Q: How does a nanobody grip a site where exposed hydrophobic side chains sit among acidic residues, beside a chain terminus? The target is a cyanophage baseplate Pam3 plug gp18 domain-containing protein from Enterobacterales.

Target sequence: MQTITLQAIKAQEMTVRLGDQSVTLRIYQRTTGMYIDIGIDDLWIAQGVICLNGNKLVRYSHLGFQGELFFADTKGNDDPTYDGLGDRFLLFYATAEEMSAVA

Starting nanobody: QVQLVESGGGLVQAGGSLRLSCAASGFTPSIYDIAWFRRAPGKEREFVAAIDWSTDATFYTDSVKGRFTISRDHAKNTVSLQMNSLRPEDTAVYYCATYDLRLMRFYWGQGTRVTVSA

This is the structural model for those sequences.
Amino acid sequence: MQTITLQAIKAQEMTVRLGDQSVTLRIYQRTTGMYIDIGIDDLWIAQGVICLNGNKLVRYSHLGFQGELFFADTKGNDDPTYDGLGDRFLLFYATAEEMSAVA
Amino acid sequence: QVQLVESGGGLVQAGGSLRLSCAASGFTPSIYDIAWFRRAPGKEREFVAAIDWSTDATFYTDSVKGRFTISRDHAKNTVSLQMNSLRPEDTAVYYCATYDLRLMRFYWGQGTRVTVSA
Repeated sequence: MQTITLQAIKAQEMTVRLGDQSVTLRIYQRTTGMYIDIGIDDLWIAQGVICLNGNKLVRYSHLGFQGELFFADTKGNDDPTYDGLGDRFLLFYATAEEMSAVA
Repeated sequence: QVQLVESGGGLVQAGGSLRLSCAASGFTPSIYDIAWFRRAPGKEREFVAAIDWSTDATFYTDSVKGRFTISRDHAKNTVSLQMNSLRPEDTAVYYCATYDLRLMRFYWGQGTRVTVSA
């Protein structure tokens, strides 16, 4: 399982290699919560997804994303906020193989 | 049920070394990443190191890079943290942890105390 390195800032964008895919992530804090946009090869497959603790960020497997993205709270069960990114709130990527191995 | 048991903590002088061990049970040995966290007196837990279950790729927080080495024994289902060139600021309770992908939750061990004297 891979941890995606984040900065504790209100808005950020990066391109990372997740499995065999080049994935672009935009992560931004709003008053109502933290949101993520997910793109593969210059195409946004999901936008404005609210970041909730323990929830998979890519809801549908047919969108072409291989594996799962999700936030985890190292201190409790709270949803992520920008000031805890990269320390308290970690963004994980699990491959499809890893997810099926625990099914 | 997943269980994690840390061992190998103790008192050591600055510049010394310790080897922590994490024994895991209650799951298939090859399917869980193992990470080390630490909590210094009066502080919150912080990430130290992790090892990927499938690739053995390793990750470290900046303050321990070059001094700490995480390794895995797949046959014994144990993960070790070799801590070299210890400093007083490394004083903490060290926890091994895993993230249960099914339940979407961390499992924590009870911790092992490391004290580094000046």

A: It has to cover the greasy surface while giving buried polar groups partners to replace water. All structures and binding changes here come from computation, not experiment. Numbering runs sequentially along each chain, and each step edits the best binder so far, the parent sequence.

Q: What does D33G do in CDR1?

A: The modelled interaction gets weaker. D33 rests against target M1 and hydrogen-bonds to its backbone. Glycine has no side chain for either job, and no reliable pose emerges.

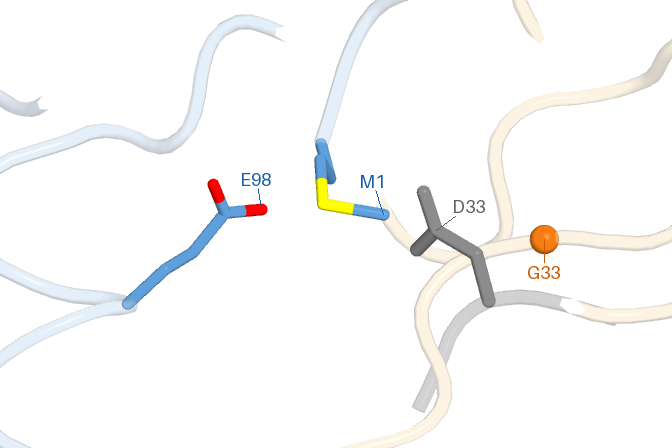
D33G near target M1 and E98, with the old side chain gray, the new residue orange and target residues blue. Here and below, any dashes link polar atoms that lie close in one sampled model; the text follows the consensus of the predictions, so the two can differ.

Q: And D52Q in CDR2?

A: Predicted binding is about level, so D52 stays. Glutamine keeps the hydrogen bond to the target's M1 backbone and removes a negative charge near target E98, which suggests that repulsion costs little.

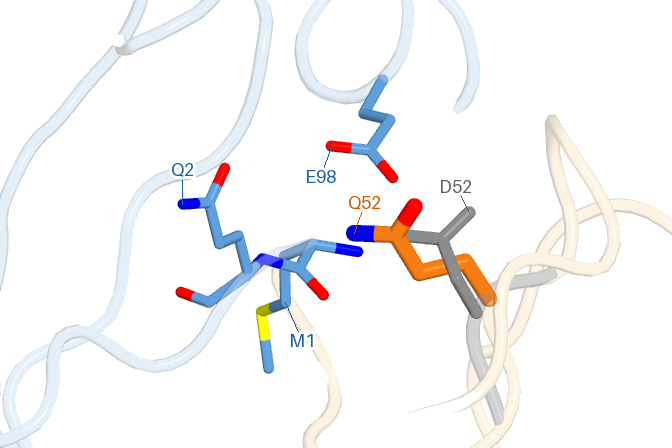
D52Q beside target M1, Q2 and E98.

Q: What about L101N in CDR3?

A: It is a predicted loss. Leucine nestles among target M1, F70, A94, E98, M99 and V102. The variant cannot be placed confidently, probably because a polar amide suits this largely hydrophobic patch poorly.

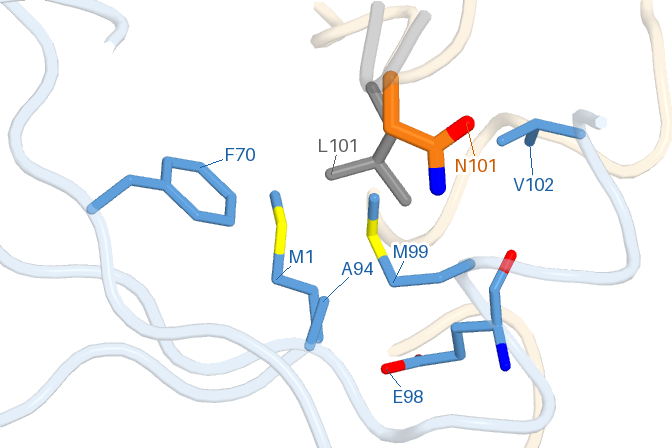
L101N overlaid on the parent pose, near target F70, M99 and V102.

Q: How does D33Y fare?

A: Modelled binding weakens, and the pose is uncertain. Tyrosine offers more surface but probably cannot reproduce aspartate's hydrogen bond to target M1.

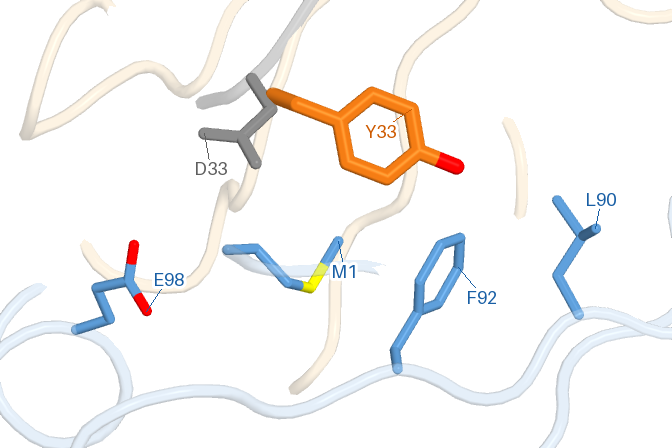
D33Y overlaid on the parent pose, near target M1, F92 and E98.

Q: What happens with I31W+M104N+R105T?

A: Together they give a predicted loss. In the parent sequence, I31 touches target A101, M104 lies against target G54 and F70, and R105 hydrogen-bonds to target N77. The new contacts are unresolved, and no single edit can be blamed.

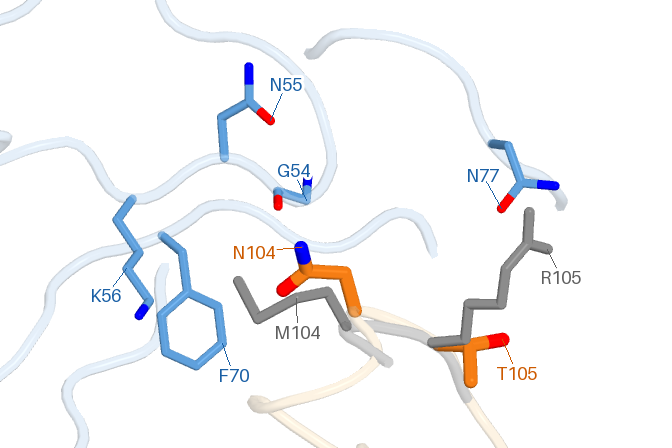
M104N+R105T overlaid on the parent pose, near target G54, F70 and N77.

Q: And Y32L+D33Q+R102L?

A: The modelled interaction gets much stronger, and this becomes the parent sequence. Whereas Y32 has no consistent partner, L32 contacts target M1 and E98 and forms a backbone-to-backbone hydrogen bond with M1. Q33 keeps aspartate's contacts with M1, adds a hydrogen bond to target T3 and removes a charge near E98. Binder residue 102 only grazes target V102, before and after.

Elsewhere, binder S30 and F37 gain contact with target V102 and L90 respectively, while binder L101 leaves target M1 and A94. A better fit around the target's N-terminus is a plausible explanation, though no edit is isolated.

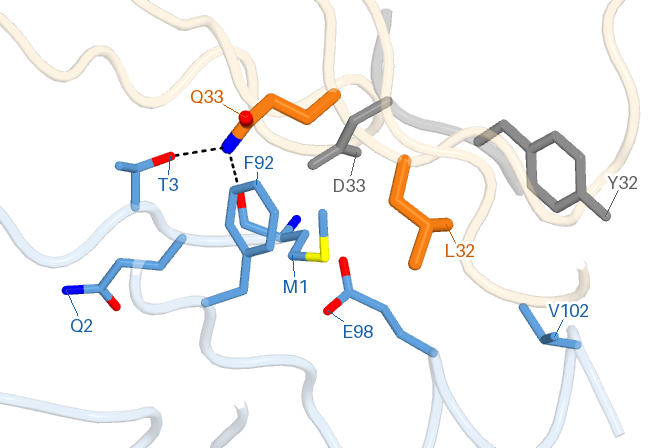
Y32L+D33Q beside target M1, T3 and E98.

Q: What does Q33M do?

A: It brings a large predicted loss, with no dependable pose. Methionine is similar in size but lacks the amide, suggesting that glutamine's hydrogen bonds to target M1 and T3 matter more than its bulk.

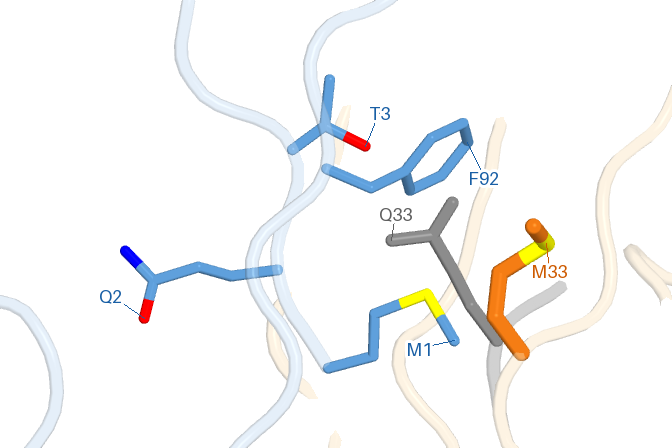
Q33M near target M1, Q2, T3 and F92.

Q: How about L32F+L102D+F106H?

A: Predicted binding falls sharply, and the placement is unclear. The edits enlarge the residue against target M1, put a charge near target V102, and make the ring covering target A72, D73, T74, L90 and F92 more polar. Any of these could contribute.

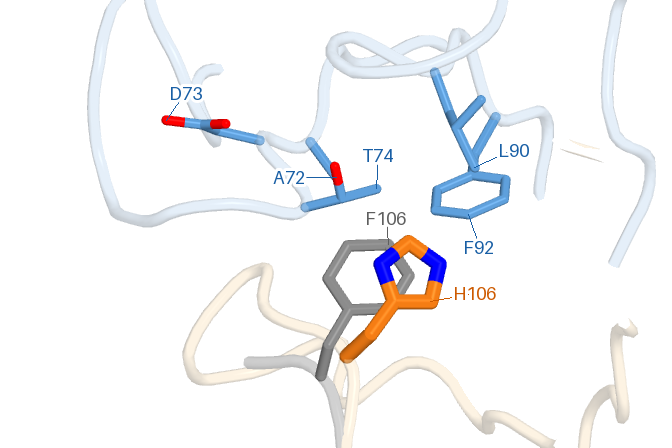
F106H overlaid on the parent pose, near target A72, T74, L90 and F92.

Q: And L102F alone?

A: The modelled interaction gets weaker. Phenylalanine settles against target V102, which leucine only brushes, so the contacts do not explain the result.

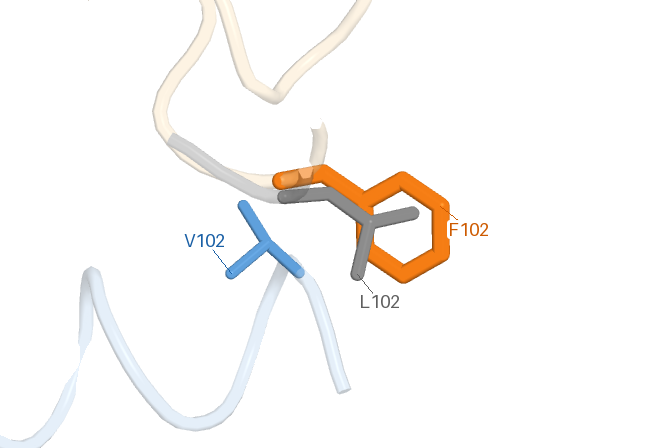
L102F beside target V102.

Q: What follows from S30G in CDR1?

A: A large predicted loss follows. Serine's contact with target V102 nearly vanishes, and two hydrogen bonds go: binder L32 to target M1, and binder R45 to target T74. Glycine's flexibility may unsettle the loop and the way the binder sits.

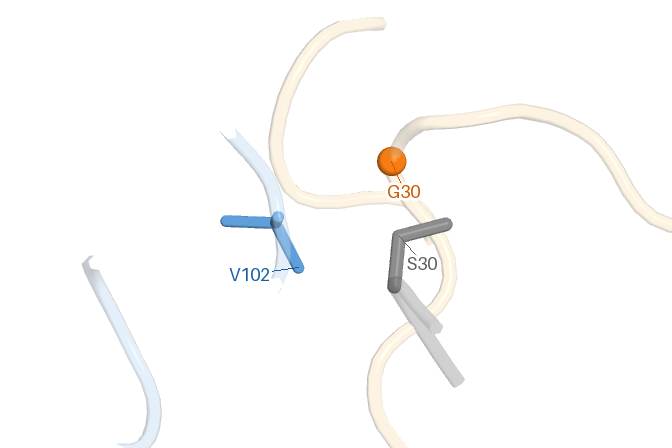
S30G beside target V102.

Q: What about M104R in CDR3?

A: It gives a predicted gain and joins the parent sequence. Methionine simply rests against target G54, whereas arginine hydrogen-bonds to its backbone. A long hydrogen-bond donor seems to suit this target loop.

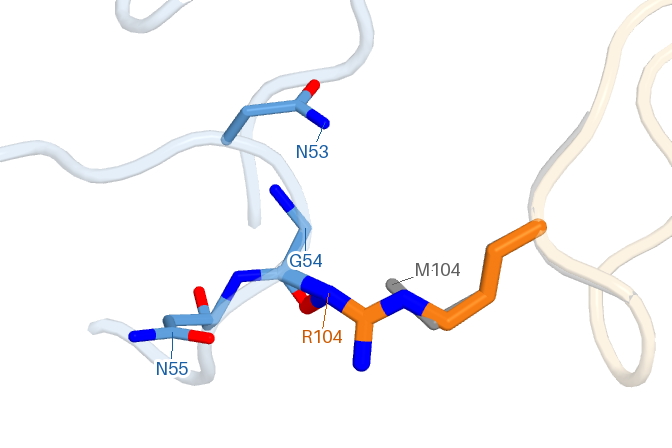
M104R near target N53, G54 and N55.

Q: And S30R+D52Y+L101H?

A: The modelled interaction becomes far weaker, without a trustworthy pose. Bulky residues replace S30 against target V102 and D52 at the target's M1 backbone, while polar histidine replaces leucine on target F70, M99 and V102. Crowding and lost hydrophobic contact are both possible causes.

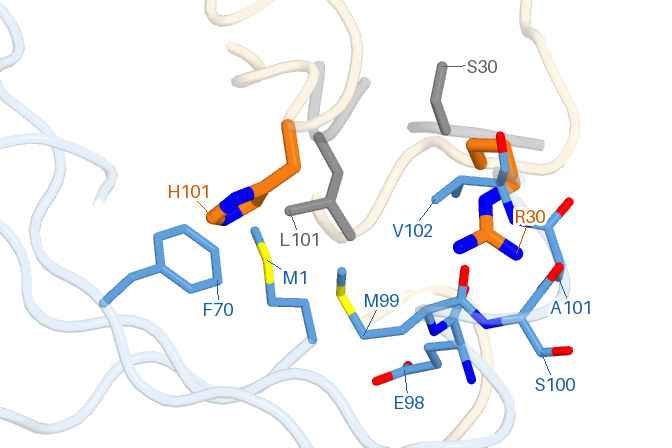
S30R+L101H overlaid on the parent pose, near target F70, M99 and V102.

Q: How does F106L fare?

A: The predicted loss is large, and the binder finds no convincing position. Leucine is still hydrophobic, so the target surface spanning A72, D73, T74, L90 and F92 appears to need phenylalanine's broad, flat shape as well.

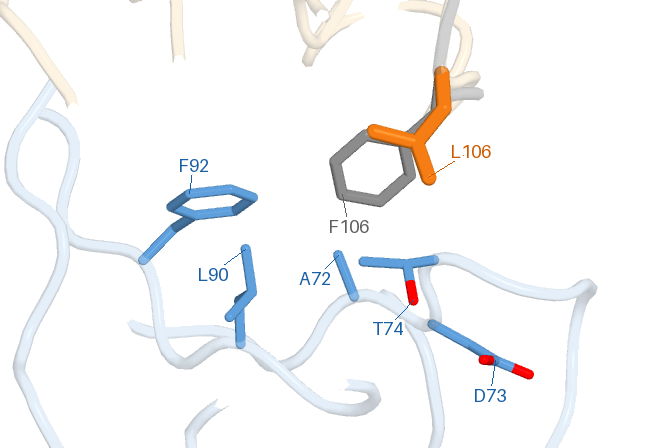
F106L overlaid on the parent pose, near target A72, T74, L90 and F92.

Q: What does L32W+Q33T+D52L do?

A: Modelled binding is much weaker, and the pose shifts. W32 spreads over target M1, F70, F92, A94, E98 and V102, L52 meets target E98, and T33 has no lasting contact. All three positions lose their hydrogen bonds to target M1, and the bond to target T3 goes too. Extra packing apparently cannot replace that network.

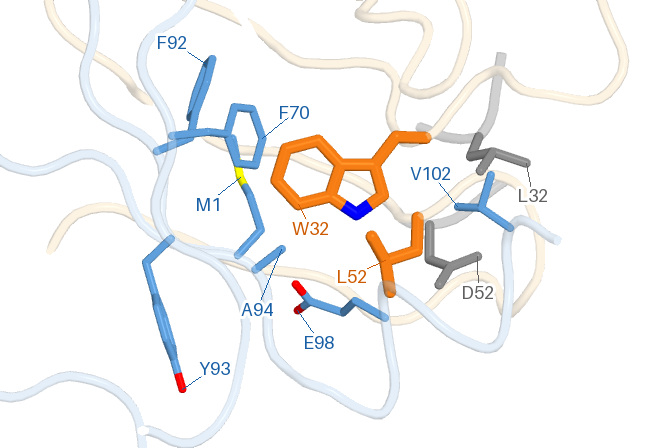
L32W+D52L near target M1, F70, F92 and E98, with the parent overlaid on the new pose.

Q: And F59H+L101S+F106L?

A: This is a large predicted loss, leaving the pose in doubt. The parent's F59 covers target Q2 and T3, while L101 and F106 cover the hydrophobic face, and all three shrink. F106L alone is already costly, so the other edits' share is unknown.

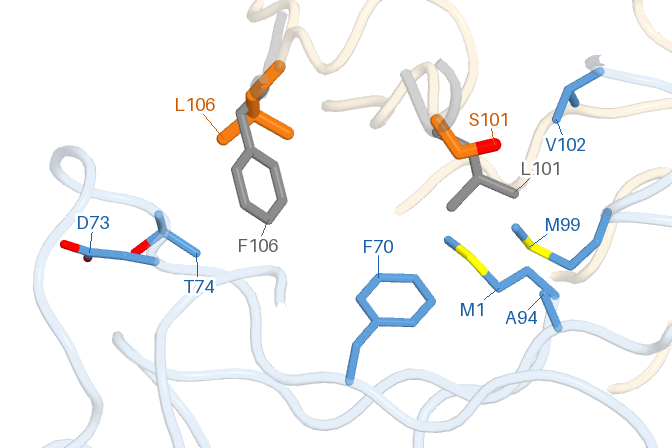
L101S+F106L overlaid on the parent pose, near target F70, T74 and M99.

Q: What happens with P29S+L32Y+A57S?

A: The modelled interaction weakens. Y32 keeps leucine's contacts with target M1 and E98, binder residue 29 stays marginal, and residue 57 stays unengaged. Binder Q33 no longer packs against M1, but CDR3 gains contacts, so the cause is unclear.

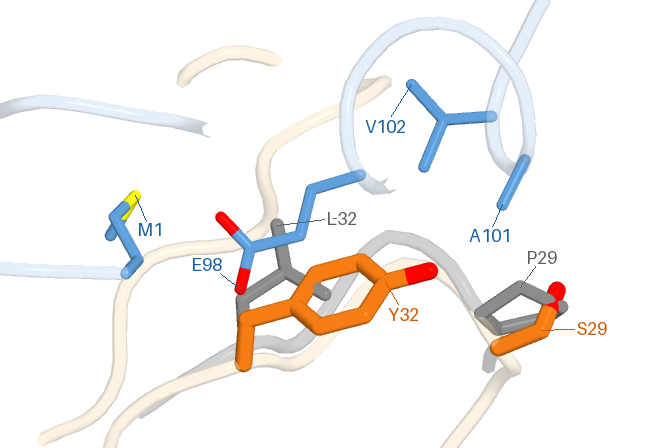
P29S+L32Y near target M1, E98, A101 and V102.

Q: How about L32I?

A: Predicted binding drops steeply, with no reliable pose. Isoleucine branches closer to the backbone than leucine, which may disturb both the fit against target M1 and E98 and the backbone hydrogen bond to M1.

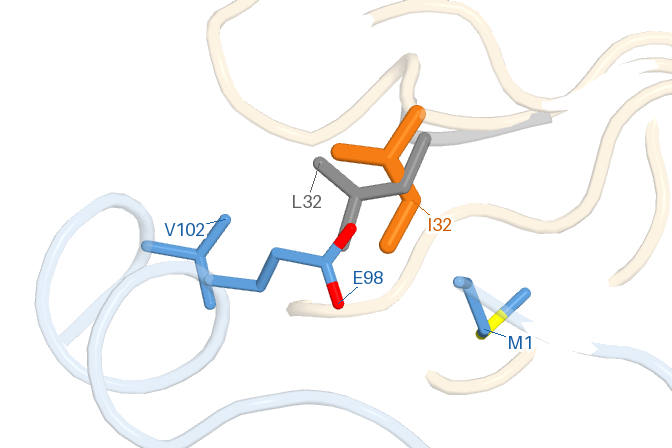
L32I near target M1, E98 and V102.

Q: And Y99R in CDR3?

A: The modelled interaction gets much weaker. Tyrosine lies across target M1, F70, A72 and F92. The variant's placement is uncertain, plausibly because arginine brings a charge into that nonpolar patch.

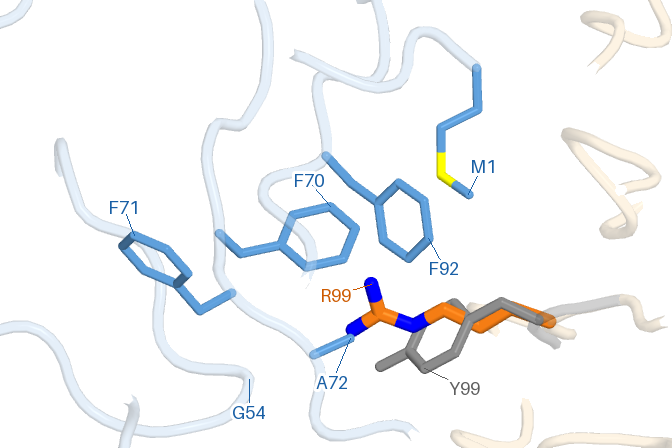
Y99R overlaid on the parent pose, near target M1, F70, A72 and F92.

Q: Which design comes out best?

A: The one carrying Y32L+D33Q+R102L+M104R, which has a confidently modelled interface and a large predicted gain over the start.

Its sequence: QVQLVESGGGLVQAGGSLRLSCAASGFTPSILQIAWFRRAPGKEREFVAAIDWSTDATFYTDSVKGRFTISRDHAKNTVSLQMNSLRPEDTAVYYCATYDLLLRRFYWGQGTRVTVSA

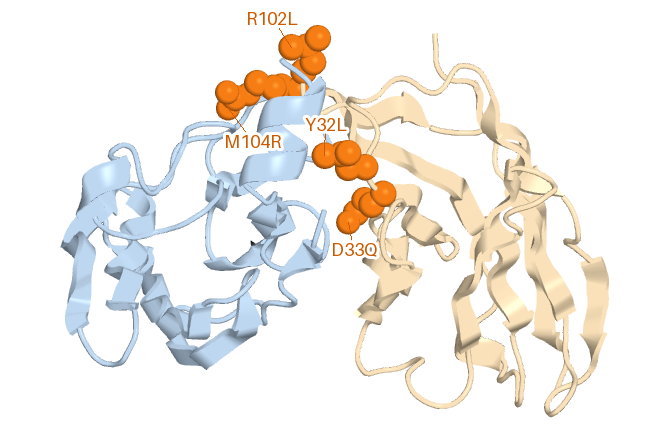
The final complex, with the target pale blue, the binder pale orange and the side chains that differ from the start as orange spheres.

Q: What does this target want from a binder?

A: The predictions favor hydrogen bonds to the target's M1 backbone from binder positions 32, 33 and 52: leucine at 32, bonding through its own backbone, glutamine at 33, also reaching target T3, and aspartate at 52, where glutamine does about as well in the starting design. For the hydrophobic face around target F70 and F92, they favor the binder's aromatic Y99 and F106 and aliphatic L101. At the edges, they prefer serine to glycine at binder position 30, and arginine at 104 for the target's G54 backbone.

They disfavor putting charged or small polar side chains on the hydrophobic face, giving up the ring at 106, moving the branch at 32, and trading the N-terminal hydrogen bonds for bulk.